# A nanobody against a Cyclobacterium thioredoxin family protein

The surface this nanobody covers belongs to a thioredoxin family protein from Cyclobacterium. It takes in the N-terminal stretch, a β-strand and the helices on either side of that strand. All structures and changes in binding described here are computed, and none has been checked by measurement.

Target sequence: MEIMEPLTLKKYLNENPAVLIYFFGEGCGVCQVLYPKIKKLITDEFPKIDLLKLDAGHHLKLAAQLRMLSVPGILLFMEGKEVFRSNGLVSITDIQAQIARPYGFLYGE

Starting nanobody: QVQLQESGGGLVQAGGSLRLSCAVSGITIRNDTVYWYRQAPGKQRELVAIIGSRGGITYADSAKGRFTISRDNTKNTVYLQMDNLKPEDTAVYYCNANDDTGSYWGQGTQVTVSS

The two are predicted to dock like this:
């Protein structure tokens, strides 16, 4: 059952310069362990990124449009364009490195 | 234990205003995503507004220009100010808060807009 229209998310992504979407699912233990690490990373090192936590089970059409095949899913958008995605199997260090370059380009950091 | 309590609903004439509150206890919502949704009778639940971890804000098209979402971190509360209400805004309004431990829903507050 879809409770957010994909157009509303696209509007959010266009209206906010940097958005990281974290897709989770009910009963996903990996999602529960990983989310605090992502949140800490964003808060501590990339504070201008807006973090959006979304339940994939409530957003099936959106997940399909984004080709999100499993949870957890991590997608970074900057200026409305997807610049990075991960399924959470890579290390936090690798995720940090993938975010740092486009973040520095966008914010001069 | 986590509780979300919506309040501020009621009966209002078209053109009127209401302010909904979502008071949160058991978790801190300062750096987390909060959504407002609504569900009219016989319809699917639909998004009304988003406030993200950094205060990014977007509204559904049906709400833009009339509704305002805000967050007061000192009260651990999210608000939805609804102006120029229309009969099609009649619904149960829900907040959804998301933090490290989970995704939580309130019981909802009824908004009824008479013509």
């Amino acid at each position: 059952m879809e409770i957010m229209e994909p157009l509303t998310l696209k509007k959010y992504l266009n209206e906010n310069p940097a958005v990281l979407i974290y897709f989770f699912g009910e009963g996903c233990g990996v999602c529960q362990v990983l989310y605090p690490k992502i949140k800490k990373l964003i808060t501590d090192e990339f504070p201008k990124i807006d973090l959006l936590k979304l339940d994939a089970g409530h957003h099936l059409k959106l997940a399909a449009q984004l080709r999100m095949l499993s949870v957890p899913g991590i997608l970074l958008f900057m200026e409305g364009k997807e610049v990075f995605r991960s399924n959470g199997l890579v290390s936090i260090t690798d995720i940090q490195a993938q975010i740092a370059r486009p973040y520095g380009f966008l914010y001069g950091e | 234990q986590v509780q979300l309590q919506e309040s501020g609903g009621g009966l209002v004439q078209a053109g009127g205003s209401l302010r909904l509150s979502c008071a949160v206890s058991g978790i801190t919502i300062r750096n987390d995503t909060v959504y407002w949704y609504r569900q009219a009778p016989g319809k699917q639940r639909e998004l009304v507004a988003i406030i993200g971890s950094r205060g990014g804000i977007t509204y559904a098209d049906s709400a833009k220009g009339r509704f305002t979402i805000s967050r007061d971190n000192t009260k651990n509360t999210v608000y939805l100010q609804m102006d120029n209400l229309k009969p099609e805004d009649t619904a149960v309004y829900y907040c959804n808060a998301n933090d490290d431990t989970g995704s939580y829903w309130g019981q909802g507050t009824q908004v009824t807009v008479s013509s």

Residues are numbered sequentially along each chain, without an antibody numbering scheme. Each round makes one mutation in the working design, the best binder predicted so far, and compares the two.

## The three binding loops

Problem 1. What does D32L, in the binder's CDR1, do to predicted binding?

Solution. Computed binding goes down sharply. D32 forms a salt bridge with target K39, and the leucine variant has no reliable pose. The likely cost is leaving that lysine without its charged partner.

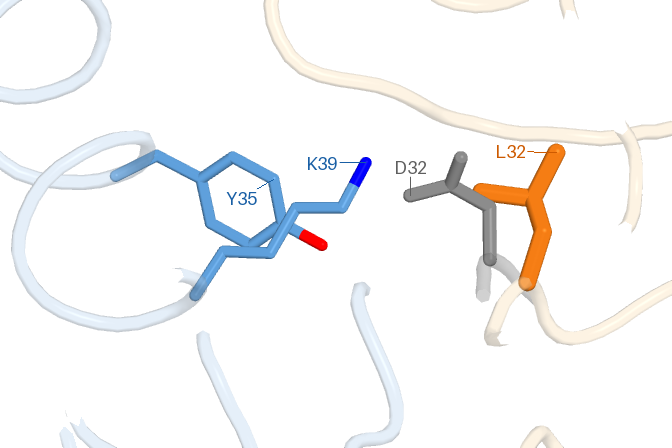
D32L beside target Y35 and K39, with the old side chain gray, the new one orange and target residues blue, as in all the close-ups. In every panel, a dashed line is a polar contact in that particular model; the text goes by what most predictions agree on, which may be fewer bonds.

Problem 2. How does G102E fare in CDR3?

Solution. It ranks worse. G102 only grazes target K53, and the glutamate variant cannot be placed with confidence. An acid near a lysine looks attractive, but the loop may need glycine's small size or flexibility.

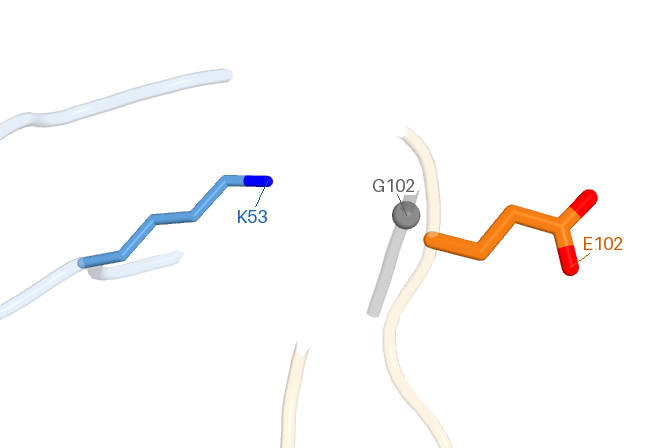
G102E near target K53.

Problem 3. What follows from S53K in CDR2?

Solution. The variant is a poorer predicted binder. S53 hydrogen-bonds to target D50 and the backbone of L51, and rests against L51. No dependable pose emerges with lysine, which is probably too long to reproduce these close-range bonds.

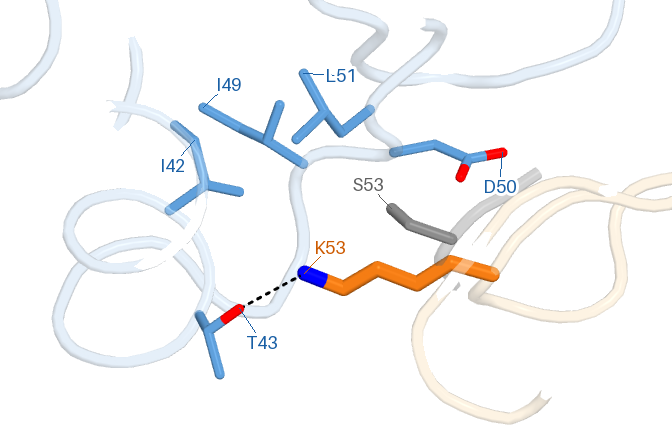
S53K with target I42, T43, I49, D50 and L51.

Problem 4. Does removing a CDR3 charge with D100N matter?

Solution. Predicted binding is about unchanged. D100 lies against target P36, whereas asparagine touches target Q32 and Y35 and hydrogen-bonds to the Q32 backbone. Binder D32 gains a hydrogen bond to target Y35, while binder S103 leaves target F24. The gains and losses seem to cancel, and the working design keeps D100.

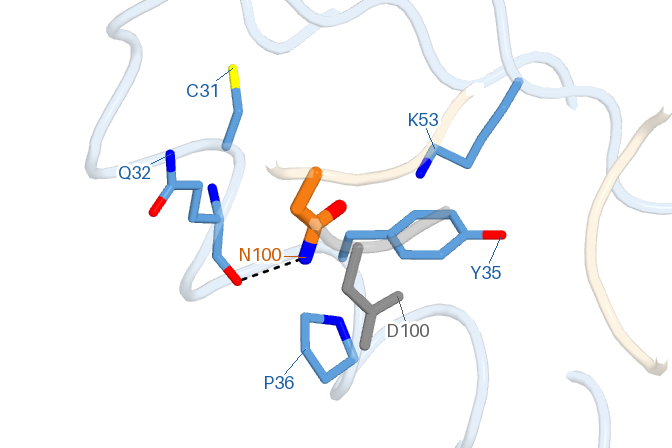
D100N with target C31, Q32, Y35, P36 and K53, the old binder laid onto the new pose.

Problem 5. What is the effect of Y35R in the binder's CDR1?

Solution. It is predicted to impair binding severely. The tyrosine covers target L52 and L54 and hydrogen-bonds to the K53 backbone. With arginine the pose is uncertain. Presumably a flexible, charged side chain is a poor substitute for a ring on this leucine patch.

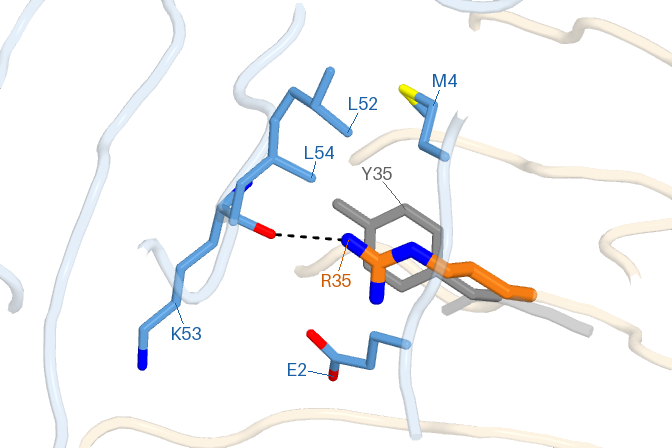
Y35R with target E2, M4, L52, K53 and L54.

## CDR2 and CDR3

Problem 6. How does T58G, which removes a CDR2 side chain, compare?

Solution. It comes out far ahead in the prediction and becomes the working design. T58 contacts target T8, K11 and Y12 and hydrogen-bonds to E15, while glycine merely brushes Y12. Binder Y59 loses its backbone hydrogen bond to target K11, but the backbone of binder G56 gains one to Y12. The threonine's contacts may have come at the price of keeping the loop from settling against the helix.

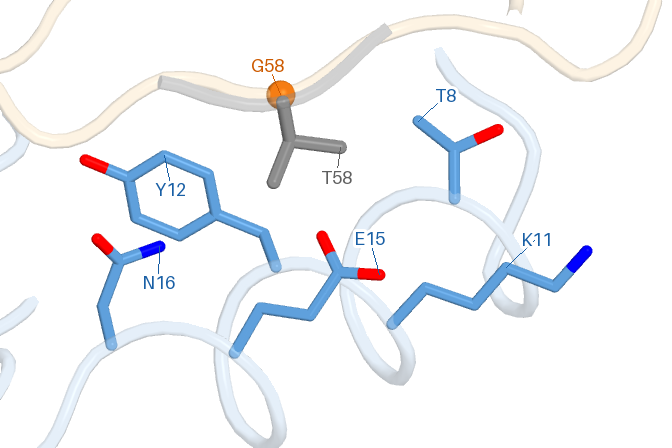
T58G with target T8, K11, Y12, E15 and N16.

Problem 7. What happens with R54H in CDR2?

Solution. Computed binding goes down. In the working design, R54 rests on target D50 and bonds to it through its own backbone. Histidine keeps that bond but shifts its packing to target P47, hydrogen-bonding to the P47 backbone. Binder G56 gains a backbone bond to D50, and binder W105 loses touch with target H58. These contacts do not clearly explain the drop, though arginine's positive charge may suit the acidic D50.

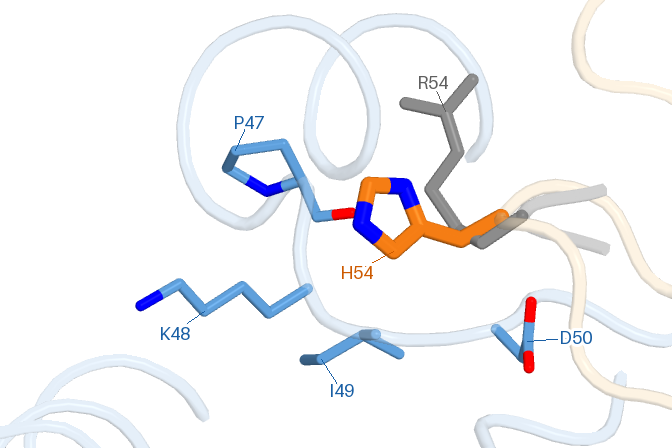
R54H with target P47, K48, I49 and D50.

Problem 8. How does the CDR3 charge reversal D99R rank?

Solution. It ranks much worse. D99 hydrogen-bonds through its backbone to target K53, and the arginine variant yields no trustworthy pose. Arginine could in principle keep a backbone bond, so its bulk or repulsion from the lysine is the more plausible cause.

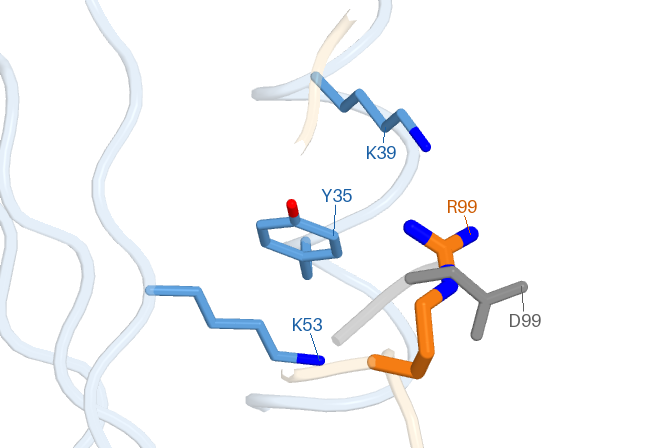
D99R with target Y35, K39 and K53.

Problem 9. What does G58D, which places an acid in CDR2, do?

Solution. The result is a far poorer predicted binder. Where glycine skims target Y12, aspartate presses on L7 and Y12. Binder L47 and I50 now touch target L7, and binder E46 sits near the like-charged target E5. Target Y12 loses its contact with binder I50 and its bond to binder G56, and the salt bridge from binder D61 to target K11 disappears. The added side chain appears to push the interface into a less favorable arrangement.

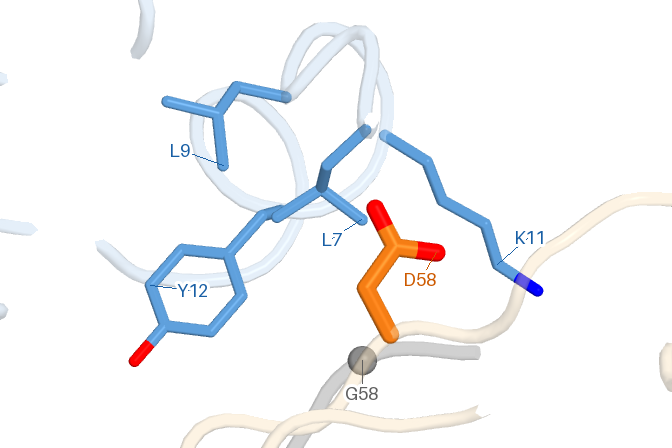
G58D with target L7, L9, K11 and Y12.

Problem 10. How does the more hydrophobic S103I fare in CDR3?

Solution. Computed binding falls steeply. S103 sits against target F24, and the isoleucine variant has no convincing placement. A greasy side chain might be expected to suit phenylalanine, but there may be too little room for this branched one.

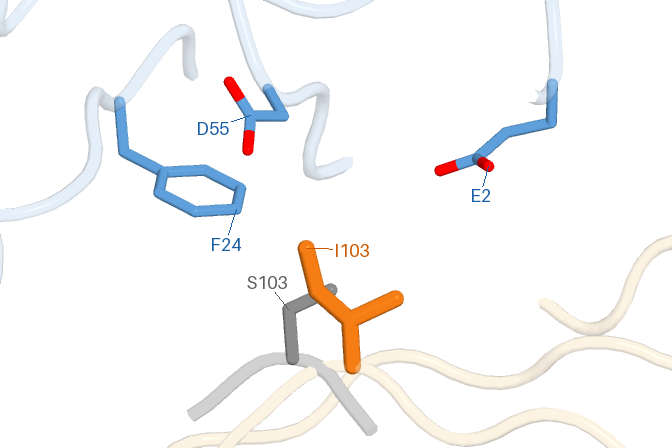
S103I with target E2, F24 and D55.

Problem 11. What comes of G56Y, which adds a ring to CDR2?

Solution. It comes out far behind in the prediction. The G56 backbone bonds to target Y12, whereas tyrosine lies against target N16, P17 and D50. Binder T33 loses its hydrogen bond to the target K53 backbone, and binder S53 loses both its packing and its backbone-to-backbone bond with target L51. The ring seems to win peripheral contacts at the expense of the hold on the strand.

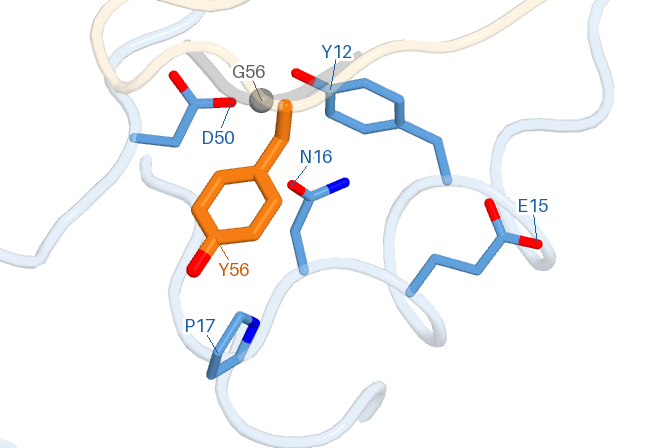
G56Y with target Y12, E15, N16, P17 and D50.

Problem 12. What does the smaller, more polar I57T do in CDR2?

Solution. It is predicted to improve binding and is carried forward alongside G58. I57 makes only glancing contact with target Y12, E15 and N16, while T57 hydrogen-bonds to N16 through its backbone. Binder I50 gains packing on target T8 and L52, and binder R45 pairs backbones with target M4. Since the new bonds use backbone atoms, threonine probably helps by letting the binder seat more closely.

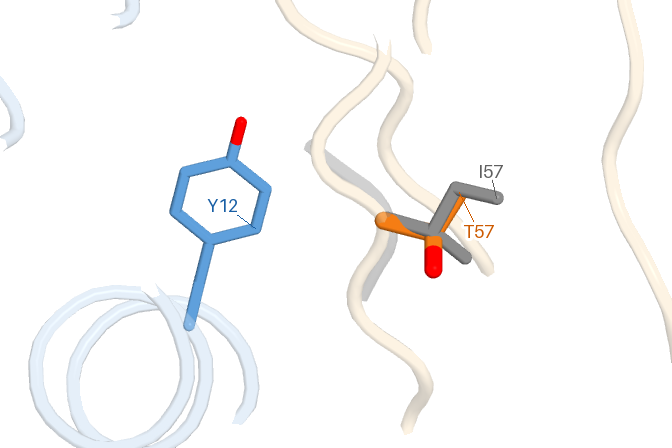
I57T beside target Y12.

## CDR2 and CDR1 along the strand and helix

Problem 13. How does G52W in CDR2 compare with the working design?

Solution. It ranks far worse. G52 lightly touches target Y12, D50, L51 and L52, and the tryptophan variant finds no confident position. Faint contact with so many neighbors suggests a tight spot that cannot hold a large ring.

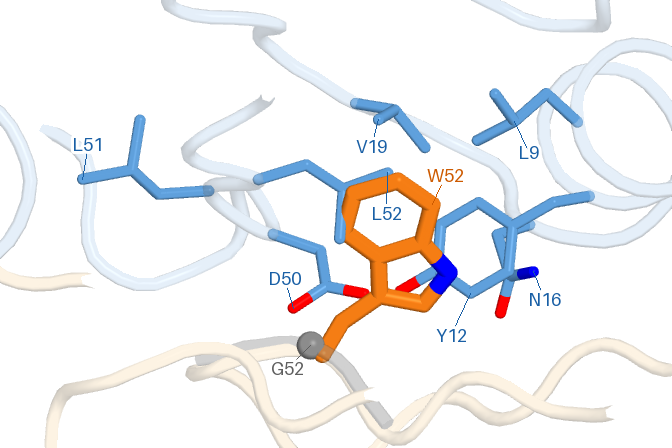
G52W with target L9, Y12, N16, V19, D50, L51 and L52, the variant laid onto the earlier design's pose.

Problem 14. What is the effect of T33S, which trims a methyl group from CDR1?

Solution. Computed binding goes up, and S33 joins the working design. T33 packs against target L52 and hydrogen-bonds to the backbones of L51 and K53. Serine retains all but the L51 bond. Binder D32 gains a hydrogen bond to target Y35 and packing on K39. Binder L47 trades contact with target L9 for a backbone bond to T8, and binder G56 loses its bond to target Y12. The smaller side chain may allow a better overall fit, though no single contact accounts for the gain.

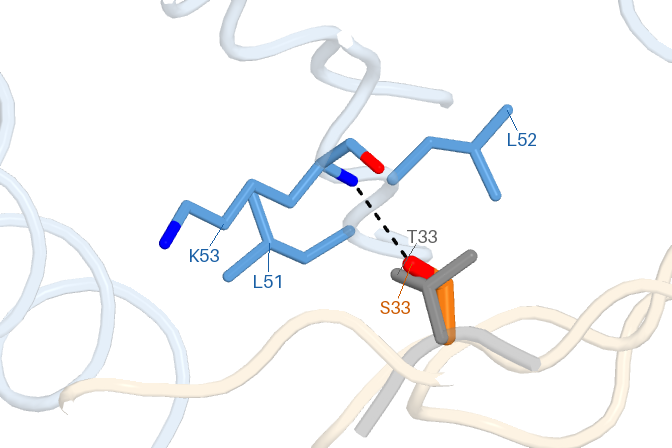
T33S with target L51, L52 and K53.

Problem 15. How does a hydrophobic side chain in CDR2, G58I, fare?

Solution. It is a poorer predicted binder. Glycine just reaches target T8 and Y12, while isoleucine packs against M4 and Y12. Binder G55 gains a backbone bond to target D50, but binder R45 and L47 lose their backbone pairing with target M4, and binder E46 no longer touches it. Threonine, aspartate and isoleucine all trail glycine here, which suggests that the position needs free space.

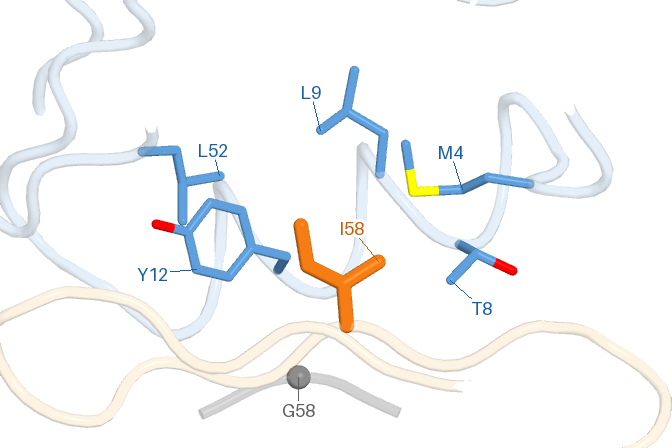
G58I with target M4, T8, L9, Y12 and L52.

Problem 16. What does S33L do in CDR1?

Solution. It is predicted to impair binding greatly. S33 touches target L52 and hydrogen-bonds to the K53 backbone, and no credible pose is found with leucine. Leucine is bulkier and has no hydroxyl. With serine also ahead of threonine, the site appears to prefer a small polar side chain.

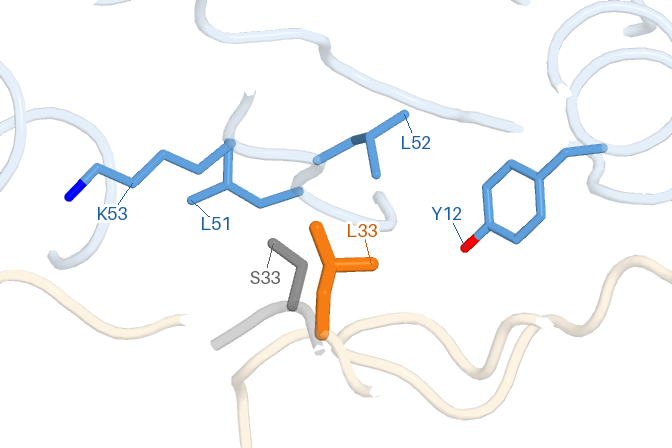
S33L with target Y12, L51, L52 and K53.

## What this target wants

The best design overall carries T33S, I57T and T58G. It is a far better predicted binder than the start, and its interface is modelled with confidence.

Final nanobody: QVQLQESGGGLVQAGGSLRLSCAVSGITIRNDSVYWYRQAPGKQRELVAIIGSRGGTGYADSAKGRFTISRDNTKNTVYLQMDNLKPEDTAVYYCNANDDTGSYWGQGTQVTVSS

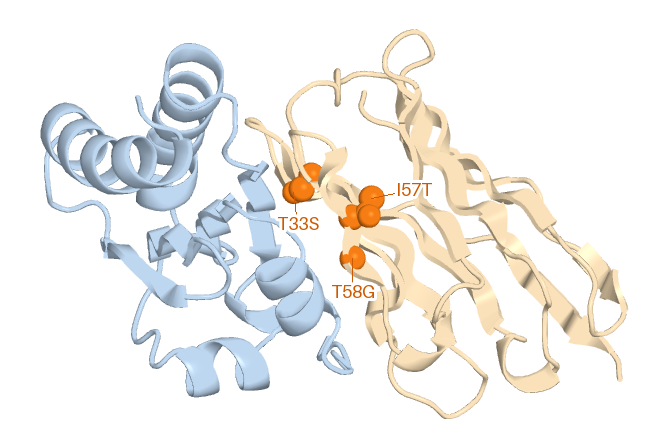
The whole final complex, with the target pale blue, the binder pale orange and side chains that differ from the start as orange spheres.

The predictions favor a binder that lies close along the target strand from D50 to L54. Small hydroxyl side chains at binder 33 and 53 bond to the strand's backbone, binder Y35 adds a ring against target L54, and binder R54 lies over target D50. They also favor acids near the target's lysines, with binder D32 paired to K39 and D99 beside K53. Binder position 100 accepts either aspartate or asparagine.

Against the helix carrying target T8 and Y12, the predictions favor a compact CDR2, with glycine at binder 52, 56 and 58 and threonine at 57. In the final model, binder I50 provides hydrophobic packing there, binder D61 pairs with target K11, and binder R45 and L47 bond to the target M4 backbone, although none of these binder residues is tested by mutation.

What the predictions disfavor is added bulk at binder 33, 52, 53, 56, 58, 102 and 103, a positive charge in place of binder Y35 or D99, and replacing the acid at binder 32 with a hydrophobic residue. On this surface, making room for the backbone tends to rank better than adding side-chain contacts.